Target, an anti-sigma factor antagonist: MTVTLGEHNGWSLLRVAGELDMVSAPGVRRAVHELVAEGRRSLVLDLSEVEFCDSTGIGMLVAARRLMRSCAGRMRLVLPARESHVNRVLAAMGVRRLFDIHPDPDTATLERPQDDLGERPVRRSA

Starting nanobody, numbered sequentially along its chain: QVQLVESGGGLVQPGGSLRLSCAASGFSSFFLARAWFRQAPGKEREGVSWLNTITGRTTYVDSVKDRFTISRHNANNTVYLQMNMLKPEDTAIYYCAASRSTTGTSGEGGYAYWGQGTQVTVSS

The predicted pose of the binder on its target:
Amino acid sequence: MTVTLGEHNGWSLLRVAGELDMVSAPGVRRAVHELVAEGRRSLVLDLSEVEFCDSTGIGMLVAARRLMRSCAGRMRLVLPARESHVNRVLAAMGVRRLFDIHPDPDTATLERPQDDLGERPVRRSA
Amino acid sequence: QVQLVESGGGLVQPGGSLRLSCAASGFSSFFLARAWFRQAPGKEREGVSWLNTITGRTTYVDSVKDRFTISRHNANNTVYLQMNMLKPEDTAIYYCAASRSTTGTSGEGGYAYWGQGTQVTVSS
């Protein structure tokens, strides 16, 4: 399992490759907690290179969503292949509809998130 | 704006111990890989110890196994290198390094963030 942390257009981008399971999920969850602790409120989890995922990995995704919601943050997933293992596991566990899913990181970060440092602005759509 | 600052170096007798610290500060100071490198006079910089913050896995170059321990303090982004049973051959400038990726981090090329170094001298 490999992980890369980047930033694009105001989003924190966490890319995971390989396995998302009992061994790897706690570390990814810790990374999300650390980003929130640093004041980051806009997160993209890119799972497009995840080859294996189990229920522990999915449980981590649900927990990360709950954490982001608890701090009024935003969380998006990148899942580019429809027959991907992660998509199939999400569907089988009945939780796919909980997530804001995008086909690639460029699409997921296209819209700049709201500024978290000042007055909460009214969100405008194109 | 991220800074890595080493501390804890100094002069020590053979067989002695030192603990090096590497504090990460600034915006976005969380890293996925942390490592210690060292450079002795007239030699190339070499990796000493590695920490994967995602898995918690630690690795060491053979010459320091069972003598050196890398660790990370739970909440403050500080990484330590506990150095026991020090030998004259451990004399070097010690650098901490950090990466926002766990990929390619066995060599120094995988690290974009570096401290300025702290001198460790083991001499009788």
């Amino acid at each position: 399992m490999t992980v890369t942390l980047g930033e694009h257009n105001g989003w924190s981008l966490l890319r995971v490759a390989g396995e998302l399971d009992m061994v790897s999920a706690p570390g990814v969850r810790r990374a999300v907690h650390e980003l929130v602790a640093e004041g980051r409120r806009s997160l993209v989890l890119d799972l497009s290179e995840v080859e294996f995922c189990d229920s522990t990995g999915i449980g981590m995704l649900v927990a990360a969503r709950r954490l982001m919601r608890s701090c009024a943050g935003r969380m998006r997933l990148v899942l580019p292949a429809r027959e991907s293992h992660v998509n199939r596991v999400l569907a089988a566990m009945g939780v796919r509809r909980l997530f804001d899913i995008h086909p690639d990181p460029d699409t997921a970060t296209l819209e700049r998130p709201q500024d978290d440092l000042g007055e909460r602005p009214v969100r405008r759509s194109a | 704006q991220v800074q890595l600052v080493e501390s804890g170096g100094g002069l020590v007798q053979p067989g002695g111990s030192l603990r090096l610290s590497c504090a990460a500060s600034g915006f976005s100071s969380f890293f996925l890989a942390r490592a210690w490198f060292r450079q002795a006079p007239g030699k190339e910089r070499e990796g000493v110890s590695w920490l994967n913050t995602i898995t918690g896995r630690t690795t060491y170059v053979d010459s320091v196994k069972d003598r050196f321990t890398i660790s990370r303090h739970n909440a403050n982004n500080t990484v330590y290198l506990q150095m026991n049973m020090l030998k004259p051959e451990d004399t070097a400038i010690y650098y901490c390094a950090a990466s926002r990726s766990t990929t390619g981090t066995s060599g120094e090329g995988g690290y974009a963030y570096w401290g300025q170094g702290t001198q460790v001298t083991v001499s009788s």

All structures and binding outcomes here were computed predictions, not measurements.

## Round 1: S28G+R100Y

With S28G+R100Y, the nanobody ranked better than the starting design and became the current lead. In CDR1, S28 had hydrogen-bonded to target E7, whereas glycine only grazed target E38 and R40. In CDR3, tyrosine preserved arginine's packing and backbone hydrogen bond with target L5. These contacts did not explain the gain, and neither swap could be credited alone.

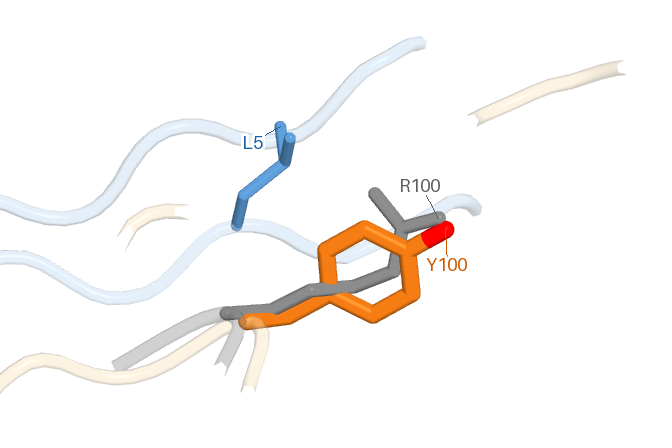
Binder swap R100Y beside target L5, with the old side chain gray, the new one orange and the target blue. Throughout, dashed lines are the polar contacts of just the one model drawn; the text counts only contacts that most of the models share.

## Round 2: L32F+T102S

L32F+T102S lowered predicted affinity and was dropped. In CDR1, phenylalanine kept leucine's contacts with target V3, T4 and L5 and also reached L14 and A31. In CDR3, serine retained threonine's hydrogen bonds to target V3. However, binder S29 and F30 lost backbone hydrogen bonds to target E38, and binder I54 lost one to target R30, perhaps outweighing the added packing.

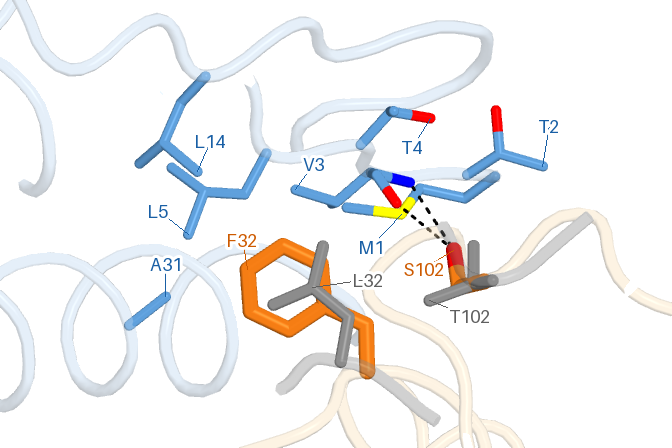
L32F+T102S near target V3, T4, L5, L14 and A31.

## Round 3: Y100V+S101V

The CDR3 pair Y100V+S101V scored far below the current lead. Binder Y100 and S101 had rested against L5 and T4 on a target strand. The variant could not be placed reliably, so the role of each valine remained unknown.

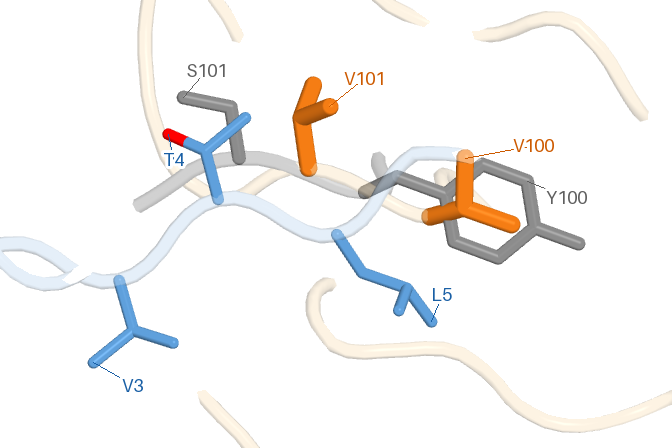
Y100V+S101V with target V3, T4 and L5.

## Round 4: S101N

The modelled interaction got weaker with S101N. Serine had fitted against target T4, but the larger asparagine only brushed the strand. Framework residue R72 also lost its salt bridge to target E34 and sat near the similarly charged target R30, which may have added to the penalty.

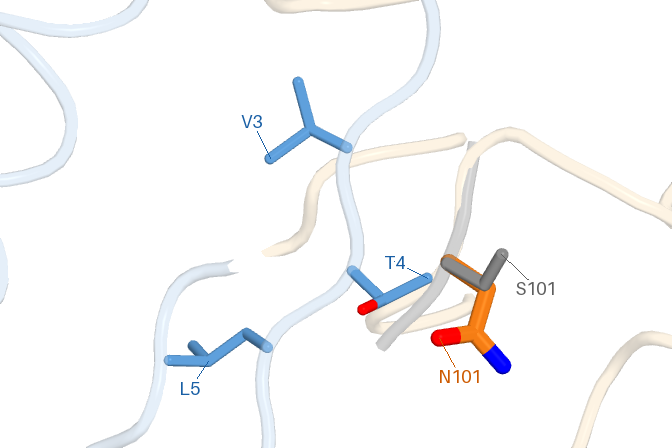
S101N alongside target V3, T4 and L5.

## Round 5: L32F+Y100R

Predicted affinity increased with L32F+Y100R, and both swaps were carried forward. The binder's F32 ring again reached target L14 and A31, spanning strand and helix. The restored R100 kept the contacts with target L5 and formed a salt bridge to target E38, despite the nearby positive charge of target R40.

The pose shifted: binder F27, F30 and I54 gained packing against target E38, R30 and M1, respectively, while the backbone hydrogen bonds lost in round 2 disappeared again. Those losses alone were therefore unlikely to explain round 2.

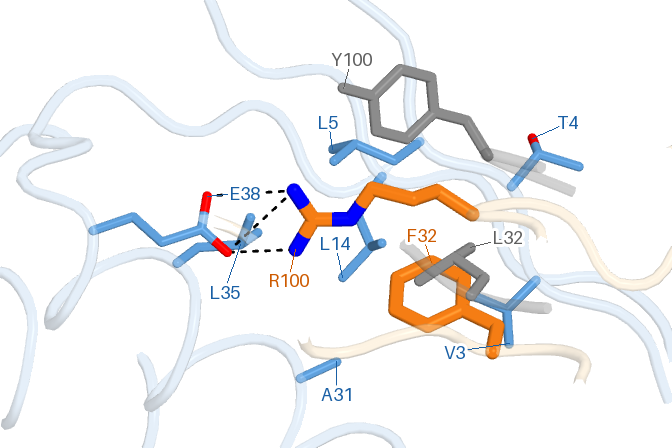
L32F+Y100R near target V3, L5, L14, A31 and E38.

## Round 6: R100M

R100M ranked worse than the current lead. Methionine preserved the packing and backbone hydrogen bond with target L5 but, being uncharged, could not form the salt bridge to target E38. Arginine's charge appeared useful in this pose, and a new hydrogen bond from binder S101 to target T4 did not compensate.

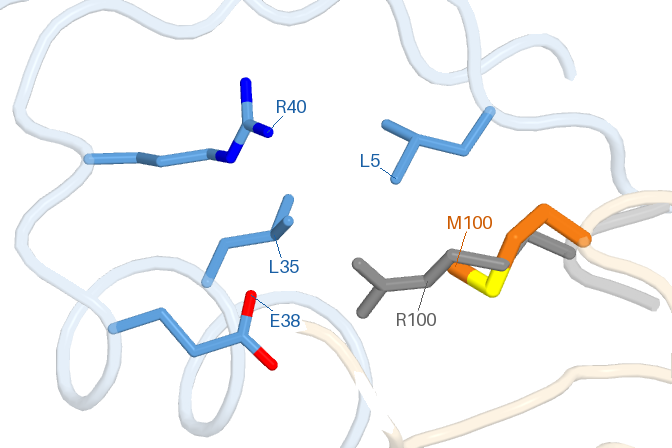
R100M with target L5, L35, E38 and R40.

## Round 7: T102S

On its own, T102S sharply decreased predicted affinity. Both residues made the same hydrogen bonds to the backbone of target V3, so the contacts offered no explanation. Threonine's extra methyl group may have helped hold CDR3 in a strand-like shape. The result also made T102S a plausible cause of the decline in round 2.

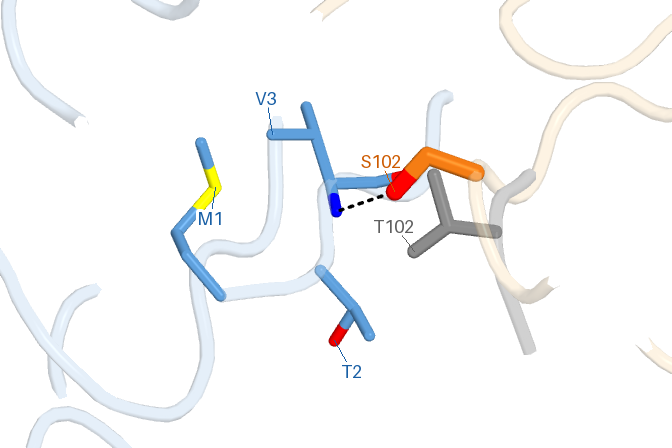
T102S beside target M1, T2 and V3.

## Round 8: F27Y+F30N

F27Y+F30N made the modelled interaction much weaker. Binder F27 had leaned on target E38, which tyrosine hardly reached. Binder F30 had covered R30, A31 and E34 on the target helix, and asparagine exchanged that packing for a hydrogen bond to target E38. New polar contacts seemed a poor substitute for nonpolar coverage, although the swaps were not tested separately.

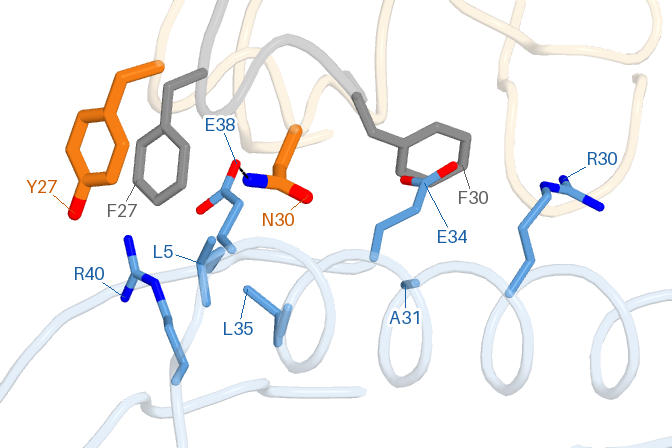
F27Y+F30N near target R30, A31, E34, E38 and R40.

## Round 9: I54V

The CDR2 swap I54V scored far below the current lead. Valine touched target M1, V3 and G27, just as isoleucine had, leaving no obvious lost contact to blame. Being one carbon smaller, it may have filled the space between strand and helix less snugly.

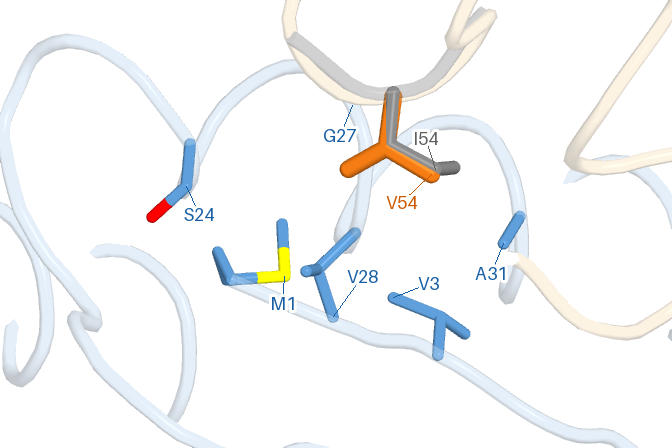
I54V among target M1, V3, S24, G27 and V28.

## Round 10: G28W+F30D

G28W+F30D was expected to reduce affinity greatly, and no dependable binding arrangement emerged. Tryptophan added bulk where glycine had only skimmed target E38, while aspartate put a negative charge where phenylalanine had lain against the acidic target E34. Crowding, repulsion or lost packing could each have contributed.

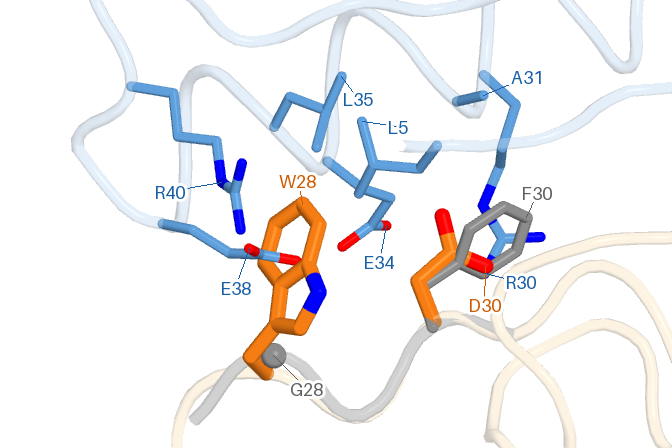
G28W+F30D laid onto the earlier design's pose, near target R30, A31, E34 and E38.

## Round 11: I54V+S101N

Combined as I54V+S101N, two earlier swaps ranked far worse than the current lead. Valine still met target M1, V3 and G27. This time asparagine kept the packing against target T4 and hydrogen-bonded to the backbone of target L5, while binder N52 gained a bond to the backbone of target M1. The extra bonds apparently could not make up for shortening I54.

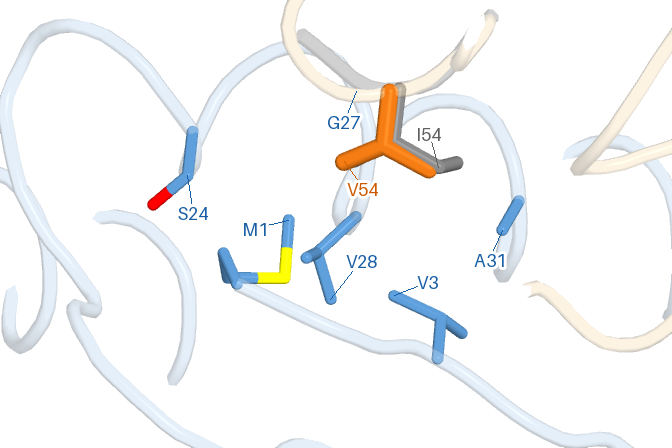
I54V with target M1, V3, G27 and A31.

## Round 12: I54H+R100L

Predicted affinity fell steeply with I54H+R100L, and the variant's placement was too uncertain to assign contacts. Histidine brought a polar ring to a position that had faced the nonpolar target M1 and V3, and leucine removed the charge that had paired with target E38. Either could have been costly.

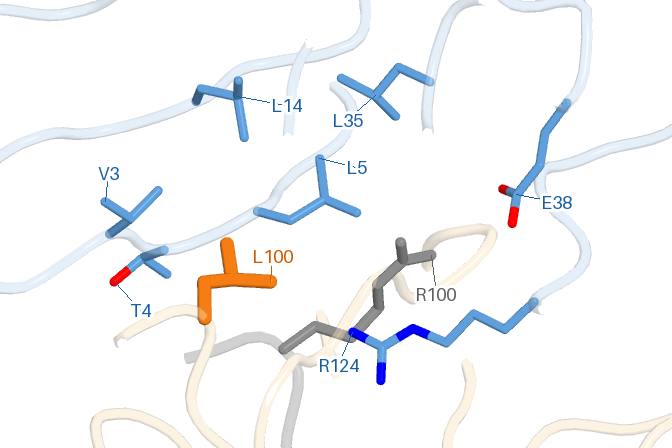
R100L near target L5, L14, L35 and E38.

## Round 13: F30V

F30V strengthened the modelled interaction and was kept in the current lead. Phenylalanine had lain across target R30, A31 and E34, whereas valine settled against target E34 and L35. The smaller, still nonpolar side chain may have let the loops sit more comfortably on the helix. Consistent with that, binder G28 and T53 gained backbone hydrogen bonds to target E38 and R30, respectively, and binder F27 reached target R40. Binder R100 no longer lay close to that positive residue.

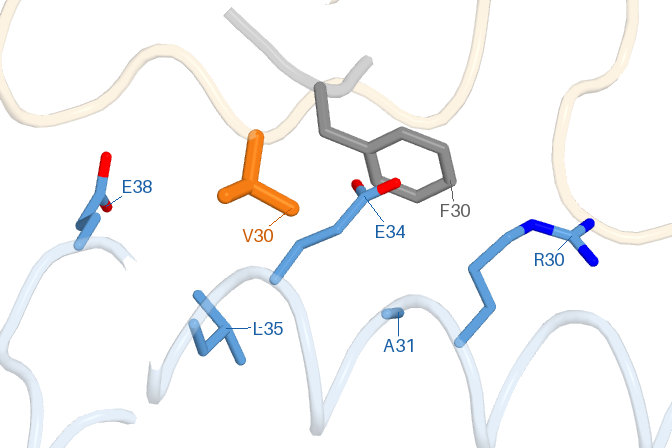
F30V against target R30, A31, E34, L35 and E38.

## Round 14: I54N

I54N ranked far worse and gave no trustworthy model of the complex. In the current lead, isoleucine nestled among target M1, V3, S24, G27 and V28. Asparagine's polar amide was probably ill suited to this largely nonpolar patch.

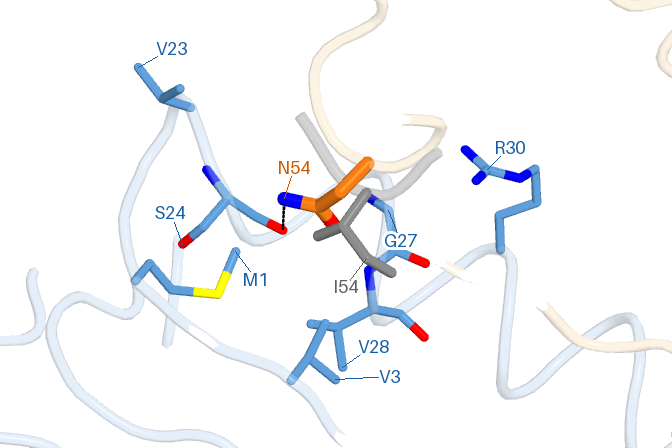
I54N with target M1, V3, S24, G27 and V28.

## Round 15: R100T+S101F

R100T+S101F brought a large decrease in predicted affinity. Binder R100 and S101 had packed against and hydrogen-bonded to target L5 and T4, respectively, but the variant's binding mode could not be established. A branched residue followed by a bulky ring may have disturbed the pairing with the target strand.

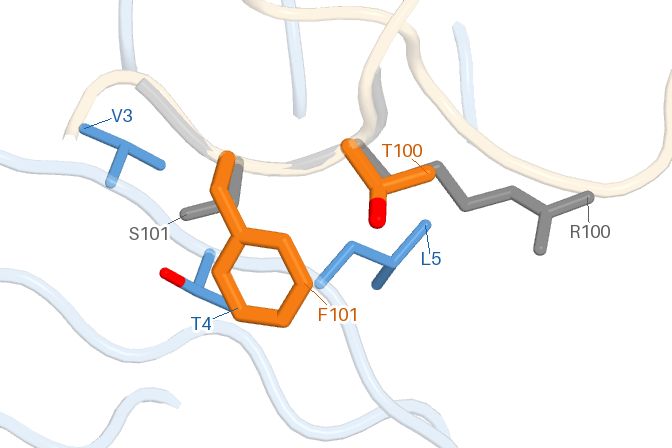
R100T+S101F laid onto the earlier design's pose, beside target V3, T4 and L5.

## The resulting design

The best design came from round 13 and ranked far better than the start. It carried S28G+F30V+L32F, with position 100 back at its original arginine.

Final nanobody: QVQLVESGGGLVQPGGSLRLSCAASGFGSVFFARAWFRQAPGKEREGVSWLNTITGRTTYVDSVKDRFTISRHNANNTVYLQMNMLKPEDTAIYYCAASRSTTGTSGEGGYAYWGQGTQVTVSS

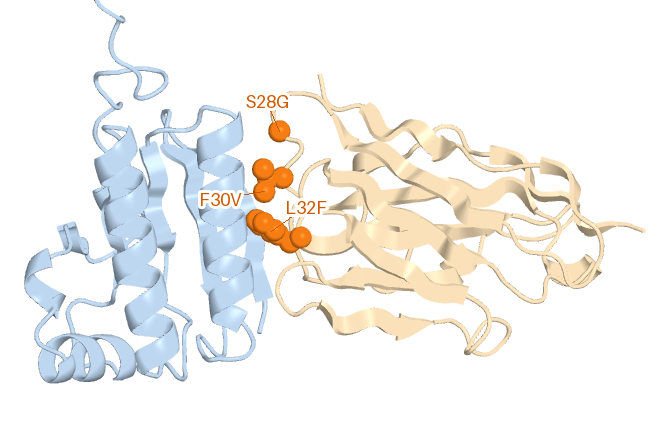
The whole final complex, with the target pale blue, the binder pale orange and side chains that differ from the start as orange spheres.

The predictions favored a binder that engaged both the target's N-terminal strand and the neighboring helix. Along the strand, binder R100 and T102 paired backbone to backbone with target L5 and V3, with a small serine between them. Threonine was strongly preferred to serine at 102. Arginine outranked methionine at 100, although its salt bridge was absent from the final model.

Between strand and helix, the favored side chains were hydrophobic: isoleucine at binder position 54 and phenylalanine at 32, though the latter was never tested alone. Along the helix, the best design used a compact nonpolar V30, an aromatic F27, backbone hydrogen bonds from G28 and S29 to target E38, and a salt bridge from R72 to target E34. The predictions argued against shortening I54 or making it polar, against enlarging S101 and, on the evidence of paired swaps only, against polar or acidic residues at binder position 30.